The starting design is a nanobody that sets all three of its binding loops, CDR1, CDR2 and CDR3, against its target, low molecular weight phosphotyrosine protein phosphatase. All structures and binding effects described here are computed, not measured in a laboratory.

Starting design: EVQLVESGGGLVQPGRSLTLSCAASGFSVDDNMMGWYRQAPGKQRELVAAILSSLTYYIDSVRGRFTISRDNAKNSIYLQMNSLRPEDTALYYCARLIIFSRRLSIADYWGQGTQVTVSS

Target: MTEAGSKSVLFVCKGNICRSPIAEAVFRKLVTDENVSDNWAIDSSAVSDWNVGRPPDPRAVSCLRNHGISTAHTARQIIREDFATFDYILCMSWAGPQTQELSAA

This is the structural model for those sequences.
Amino acid sequence: MTEAGSKSVLFVCKGNICRSPIAEAVFRKLVTDENVSDNWAIDSSAVSDWNVGRPPDPRAVSCLRNHGISTAHTARQIIREDFATFDYILCMSWAGPQTQELSAA
Amino acid sequence: EVQLVESGGGLVQPGRSLTLSCAASGFSVDDNMMGWYRQAPGKQRELVAAILSSLTYYIDSVRGRFTISRDNAKNSIYLQMNSLRPEDTALYYCARLIIFSRRLSIADYWGQGTQVTVSS
């Protein structure tokens, strides 16, 4: 018996309303299109607590919707349990300070 | 240009303490996962400690003895090393991590390293 549903990934950016929710939604669509979504737990979170409780930026939602991708995320700050829960934590701050607006939009 | 500059290494007797510093430029340490790696002679480089937001990670052999911290105003991270042992002897590197997992970490930038030697 193969352990097929044991992979997990957490996307992290500064505020968790733009970059990481977009990455989460795109990755979820990718694994869904490849019929492997049952093998993945996927989430995103923030470095800061600035936006906790907020939905993704309206521009991020619109950008995703224009590509046929939906999102239903609520911003949250990364917690200690995430280090135990997620196999991979991907940090998306390589481009410097958090972009005020969508960089890809 | 991204740069990471370590300092604070040296020769110390067992049981003593050292504080390593890493000054970063070209990006904010506040926004990134940062870590300290070490490489002992003849060994592979290993992640020792990491920090992201307010969360810290340590390998078992240093937990309770080493403390990673961040000073956002100085754009720096630190490794406080207490109760040093001969097996802590290594070249210590500051790094910015882009992927972290229990089995794997990937860094995209490294410092040049600072030597820590623990010897009688």

Numbering runs sequentially along each chain, not by an antibody scheme. In CDR1, D31 forms a salt bridge with target K14, and M33 rests on target F83 and C91. In CDR2, S53 hydrogen-bonds to target V47 and Q77, while L55 and Y57 meet target F83. CDR3 pairs its backbone with the target strand carrying I89 and C91. Each design below modifies the baseline, meaning the best design so far.

What's the likely effect of T56D in CDR2 together with R102E in CDR3?

Prediction: Likely no real change, so neither is kept. D56 retains threonine's backbone hydrogen bond to target R80 and adds a salt bridge with it. Binder position 102 goes from grazing target D87 to grazing F83 and A84, and binder S101 gains a hydrogen bond to the target D87 backbone. The added polar contacts bring no net benefit in this pairing.

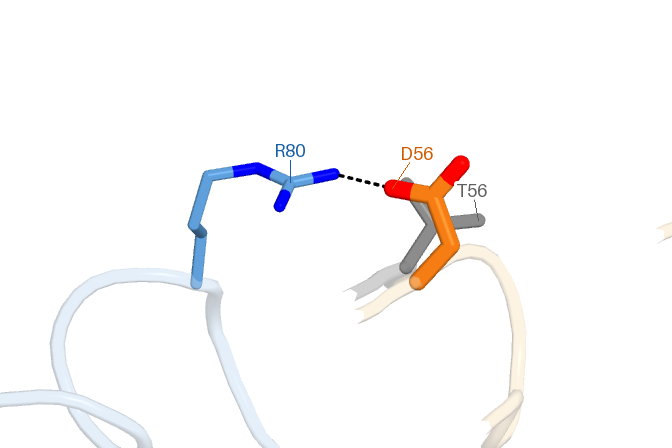
T56D is shown beside target R80, with the old side chain gray, the new one orange and the target blue. The close-ups each come from a single predicted structure, whose polar contacts are dashed; the text follows the consensus of the predictions, so the two can differ.

If the I98T variant were made, would it lose grip on the target?

Prediction: No, its modelled grip stays about the same, and the baseline stands. This CDR3 residue bonds backbone to backbone with target C91, which threonine also manages, probably explaining the tolerance. Elsewhere, binder R96 loses its packing against target W94, while binder R102 gains a hydrogen bond to the target A84 backbone.

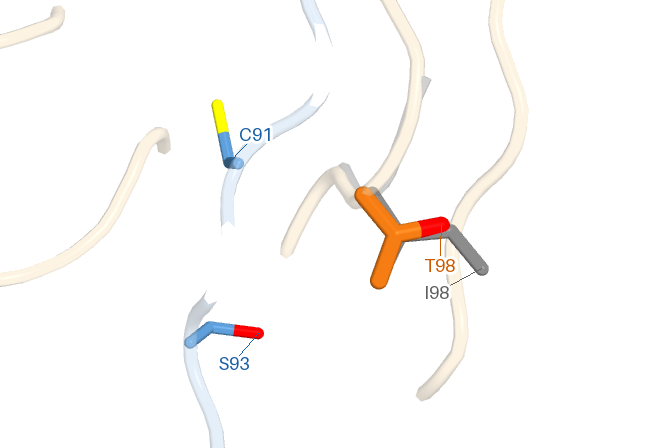
I98T is shown with target C91 and S93.

Does T56Y confer improved recognition of the target?

Prediction: No; predicted recognition is essentially unaffected, and T56 stays. Tyrosine gives up the backbone hydrogen bond to target R80 and only brushes R80 and F83. New hydrogen bonds, from binder N32 to target S93 and binder R102 to target A84, may compensate.

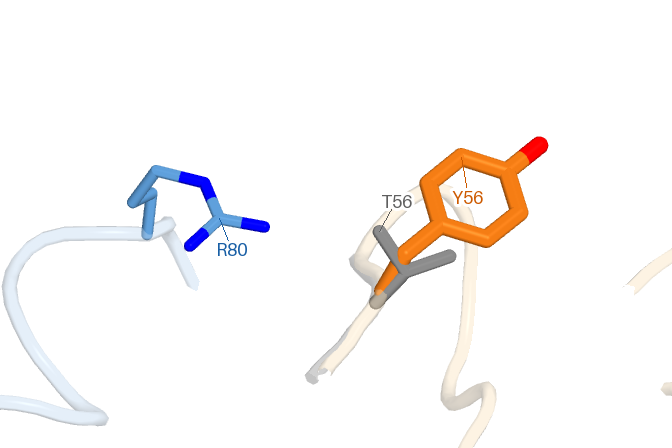
T56Y appears next to target R80.

Is the L55P variant, altered in CDR2, going to bind the target worse?

Prediction: No, it is expected to bind better, and it becomes the baseline. Proline lies against target I78, I79, R80 and F83, just as leucine does. The gains appear elsewhere: binder L52 now meets target V47 and I78, and binder M33 reaches target I89. A more compact residue at 55 may let its neighbours settle onto this hydrophobic surface.

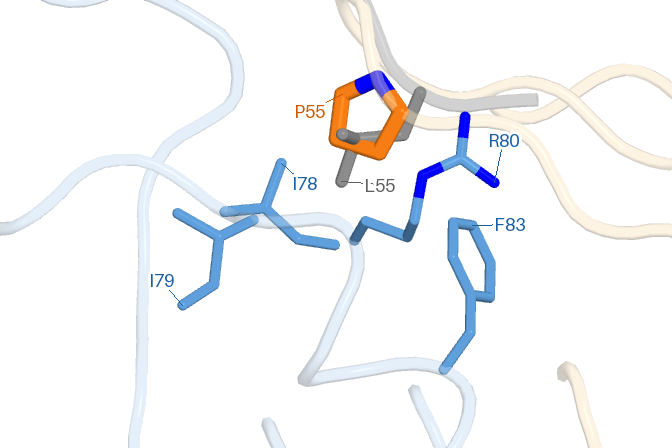
L55P is shown among target I78, I79, R80 and F83.

What's the likely effect of L52F in CDR2?

Prediction: Likely a large loss in binding, so the change is dropped. In the baseline, L52 nestles against target V12, V47 and I78. With phenylalanine, the nanobody cannot be placed reliably, leaving no new contacts to interpret. The rigid ring may simply be too bulky for this space.

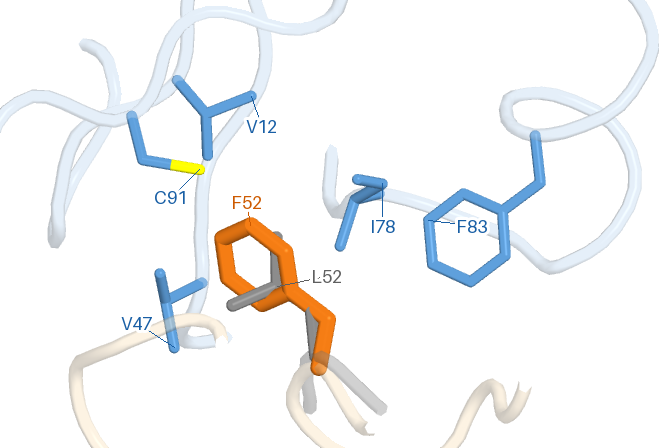
L52F is drawn with target V12, V47, I78, F83 and C91.

If the N32L variant were made, would it lose grip on the target?

Prediction: No, its computed grip is much the same, and N32 stays. In CDR1, asparagine's hydrogen bond to the target S93 backbone gives way to leucine packing against that residue, apparently an even trade.

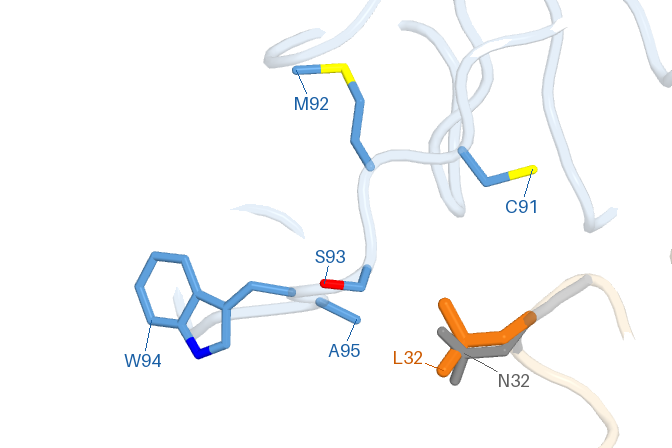
N32L appears beside the target stretch from C91 to A95.

Does D31F in CDR1, combined with R102Y in CDR3, confer improved recognition?

Prediction: No, predicted recognition worsens sharply, and neither change is kept. F31 touches target K14 and W50 but cannot form aspartate's salt bridge with K14. In this baseline, binder R102 rests on target A84, hydrogen-bonds to the backbone of F83, A84 and F86, and forms a salt bridge with D87. Tyrosine offers only a hydrogen bond to D87. Losing charge pairing plausibly hurts, though the cost cannot be assigned to either change alone.

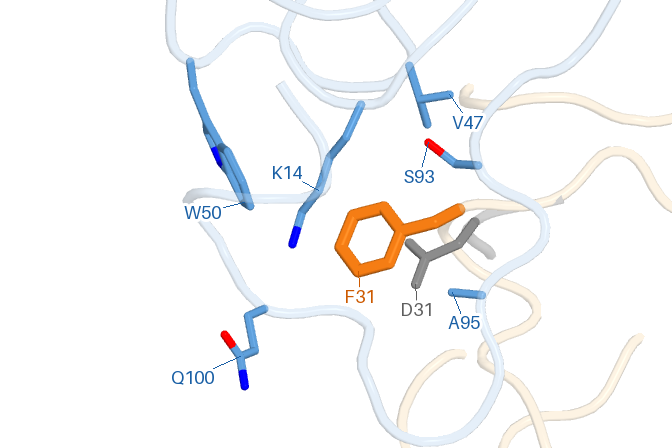
D31F is shown with nearby target residues, including K14 and W50.

Is the N32V variant going to bind the target worse?

Prediction: No, it is expected to bind about equally, leaving the baseline as it is. Valine loses the hydrogen bond to the target S93 backbone and makes no lasting contact in return. Together with N32L, this suggests that the bond contributes little.

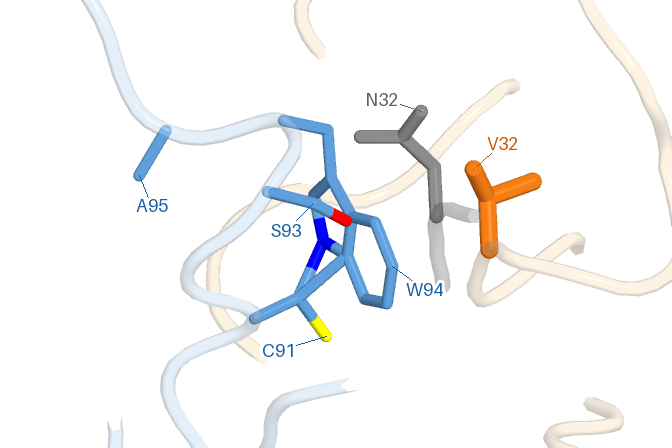
N32V is drawn with target C91, S93, W94 and A95.

What's the likely effect of F100S in CDR3?

Prediction: Likely a large loss in binding, so F100 stays. Serine preserves the backbone pairing with target I89 but loses the ring's packing against target F83 and I89. Binder L52 also parts from target V47, and binder R102 from the target F86 backbone. A small polar side chain probably leaves this hydrophobic patch poorly covered.

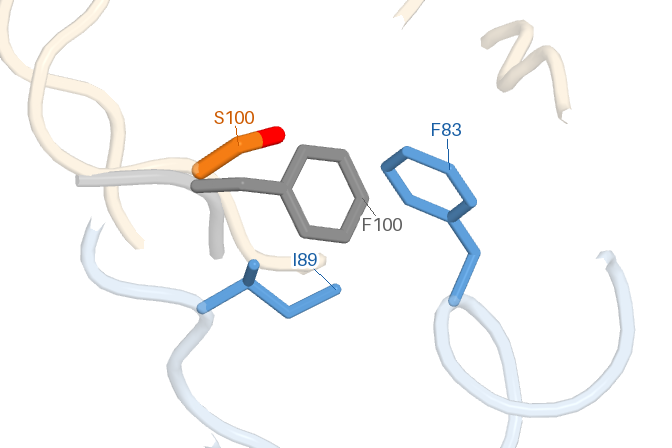
F100S is shown with target F83 and I89.

If the L52I variant were made, would it lose grip on the target?

Prediction: No, its modelled grip tightens, and L52I joins L55P in the baseline. Isoleucine keeps target V47 and I78 while exchanging V12 for F83. The gain comes even though binder M33 loses contact with target I89, and binder P55 with target F83. Since leucine and isoleucine are the same size, shape is the likely reason: branching nearer the backbone may fit this site better.

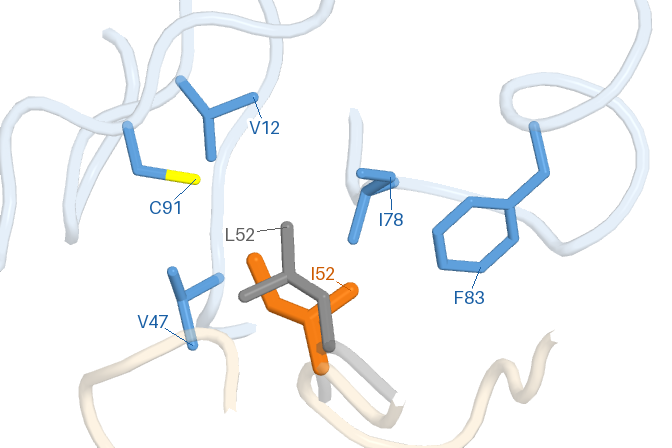
L52I appears among target V12, V47, I78, F83 and C91.

Does G26A in CDR1, together with L97I in CDR3, confer improved recognition?

Prediction: Yes, predicted recognition improves, and both changes enter the baseline. Binder G26 only skims target G96, and A26 has no consistent partner. Binder position 97 brushes target C91 before and after. These contacts do not explain the gain, and neither change can be credited separately.

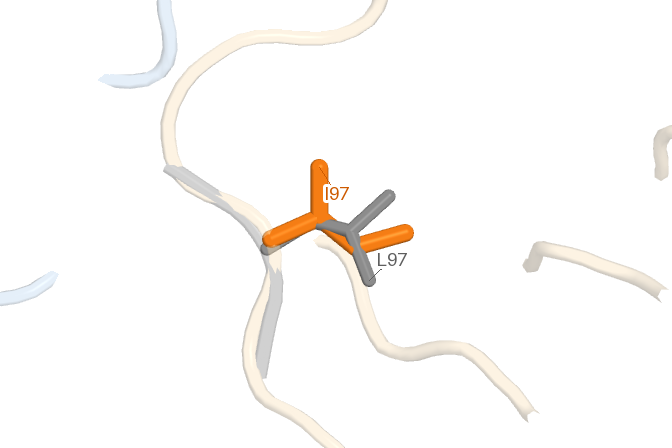
L97I is shown with no target residue close enough to draw.

Is the F100V variant going to bind the target worse?

Prediction: Yes, it is expected to bind far worse, and it is set aside. Valine keeps the backbone bond and packing with target I89 but no longer reaches target F83. Binder S101 loses its hydrogen bond to target D87, and binder R102 loses its bond to target F83 and its packing on A84. Hydrophobic character alone seems insufficient here.

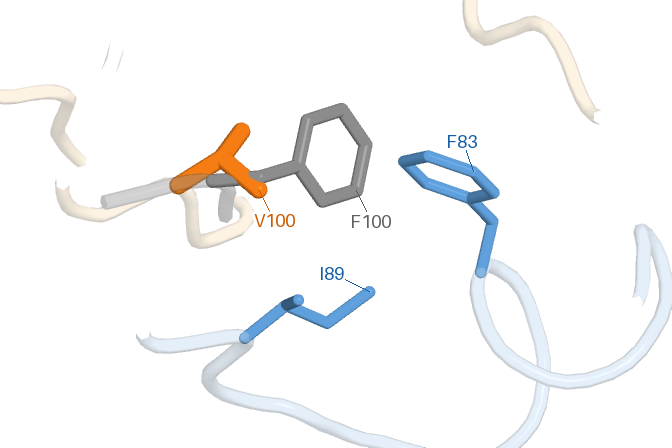
F100V is drawn beside target F83 and I89.

What's the likely effect of F100M?

Prediction: Likely a large loss in binding, so the baseline holds. Methionine keeps the backbone bond and reaches target F83, but gives up packing against target I89. Binder S101 and R102 suffer the same losses as with valine. Of the residues tried, only phenylalanine covers both target side chains, suggesting that its broad, flat ring matters.

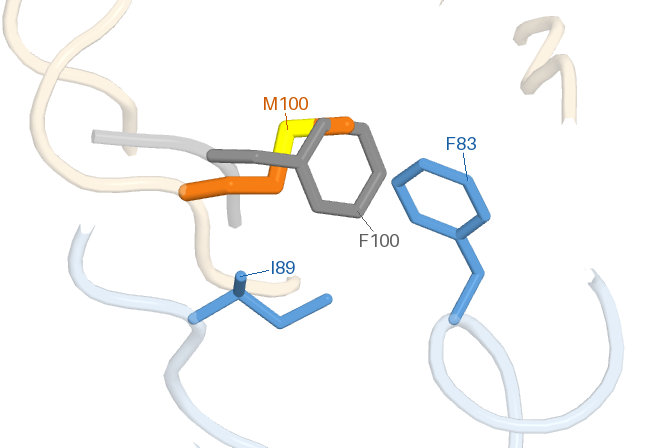
F100M appears with target F83 and I89.

If the P55A variant were made, would it lose grip on the target?

Prediction: No, its computed grip stays about the same, and P55 remains. In the current baseline, proline touches target I78, I79, R80 and F83, and alanine keeps all but I78. This suggests that proline's advantage over leucine owes more to compactness than to its rigid ring.

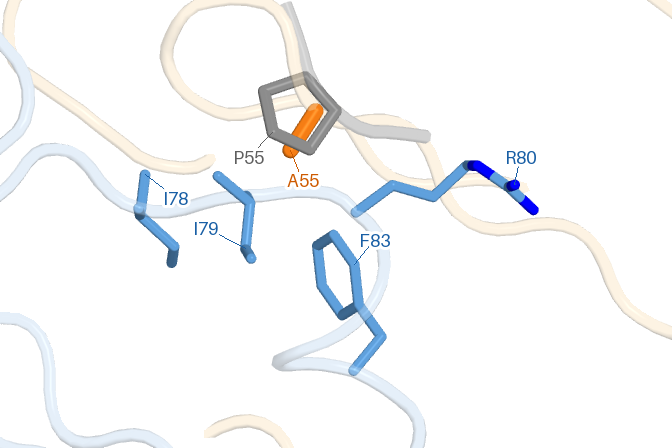
P55A is shown among target I78, I79, R80 and F83.

Does Y57R in CDR2 confer improved recognition of the target?

Prediction: No, predicted recognition worsens, and Y57 stays. Arginine still lies against target F83, but a flexible, charged side chain may suit that ring less well than an aromatic one. Binder R102 gains packing on target D87 while losing its F83 bond and A84 packing, and binder S101 loses its bond to target D87.

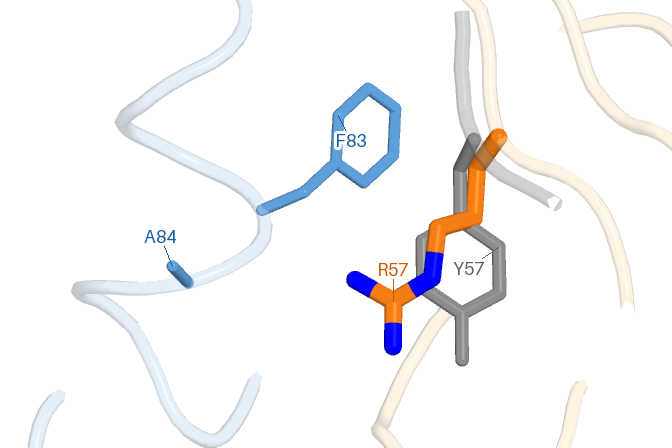
Y57R is drawn with target F83 and A84.

Is the I98L variant going to bind the target worse?

Prediction: No, it is expected to bind about equally, so I98 is retained. Leucine keeps the backbone bond to target C91 but loses the packing that isoleucine makes with target W94 in this baseline. As with threonine, the backbone appears to matter more than the side chain.

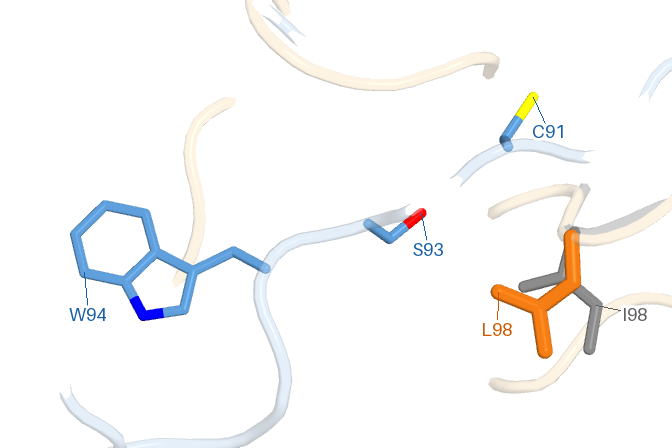
I98L appears beside target C91, S93 and W94.

The best design overall carries G26A, L52I, L55P and L97I. It is predicted to bind far better than the starting design, and its interface is modelled with confidence.

Final design: EVQLVESGGGLVQPGRSLTLSCAASAFSVDDNMMGWYRQAPGKQRELVAAIISSPTYYIDSVRGRFTISRDNAKNSIYLQMNSLRPEDTALYYCARIIIFSRRLSIADYWGQGTQVTVSS

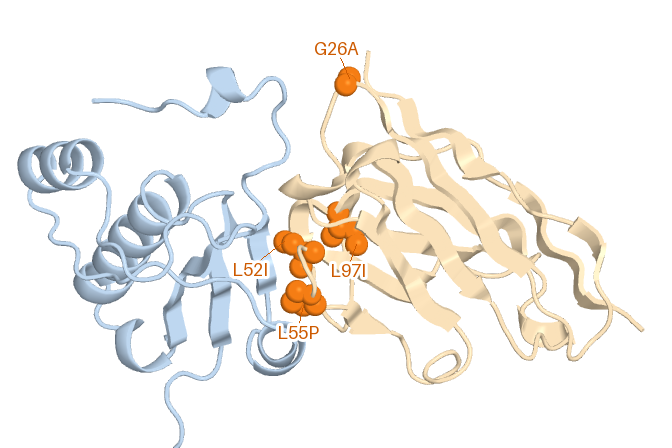
The whole final complex is shown with the target pale blue, the binder pale orange and the side chains that differ from the start as orange spheres.

For this target, the predictions favor a binder that closely fits the hydrophobic surface formed by V47, I78, F83 and I89. On the nanobody, that means phenylalanine at 100, isoleucine at 52, a compact proline or alanine at 55, and tyrosine over arginine at 57. Around this core, the favored design pairs the backbone of binder positions 98 and 100 with target C91 and I89. It also matches binder D31 with target K14 and binder R102 with target D87, although these salt bridges are only ever removed together.

Binder positions 32, 56 and 98 tolerate the alternatives tried, while A26 and I97 are favored as a pair for reasons the contacts leave open. The predictions argue against a bulky ring at 52, a smaller or more flexible residue at 100, and stripping the charges from 31 and 102 at once.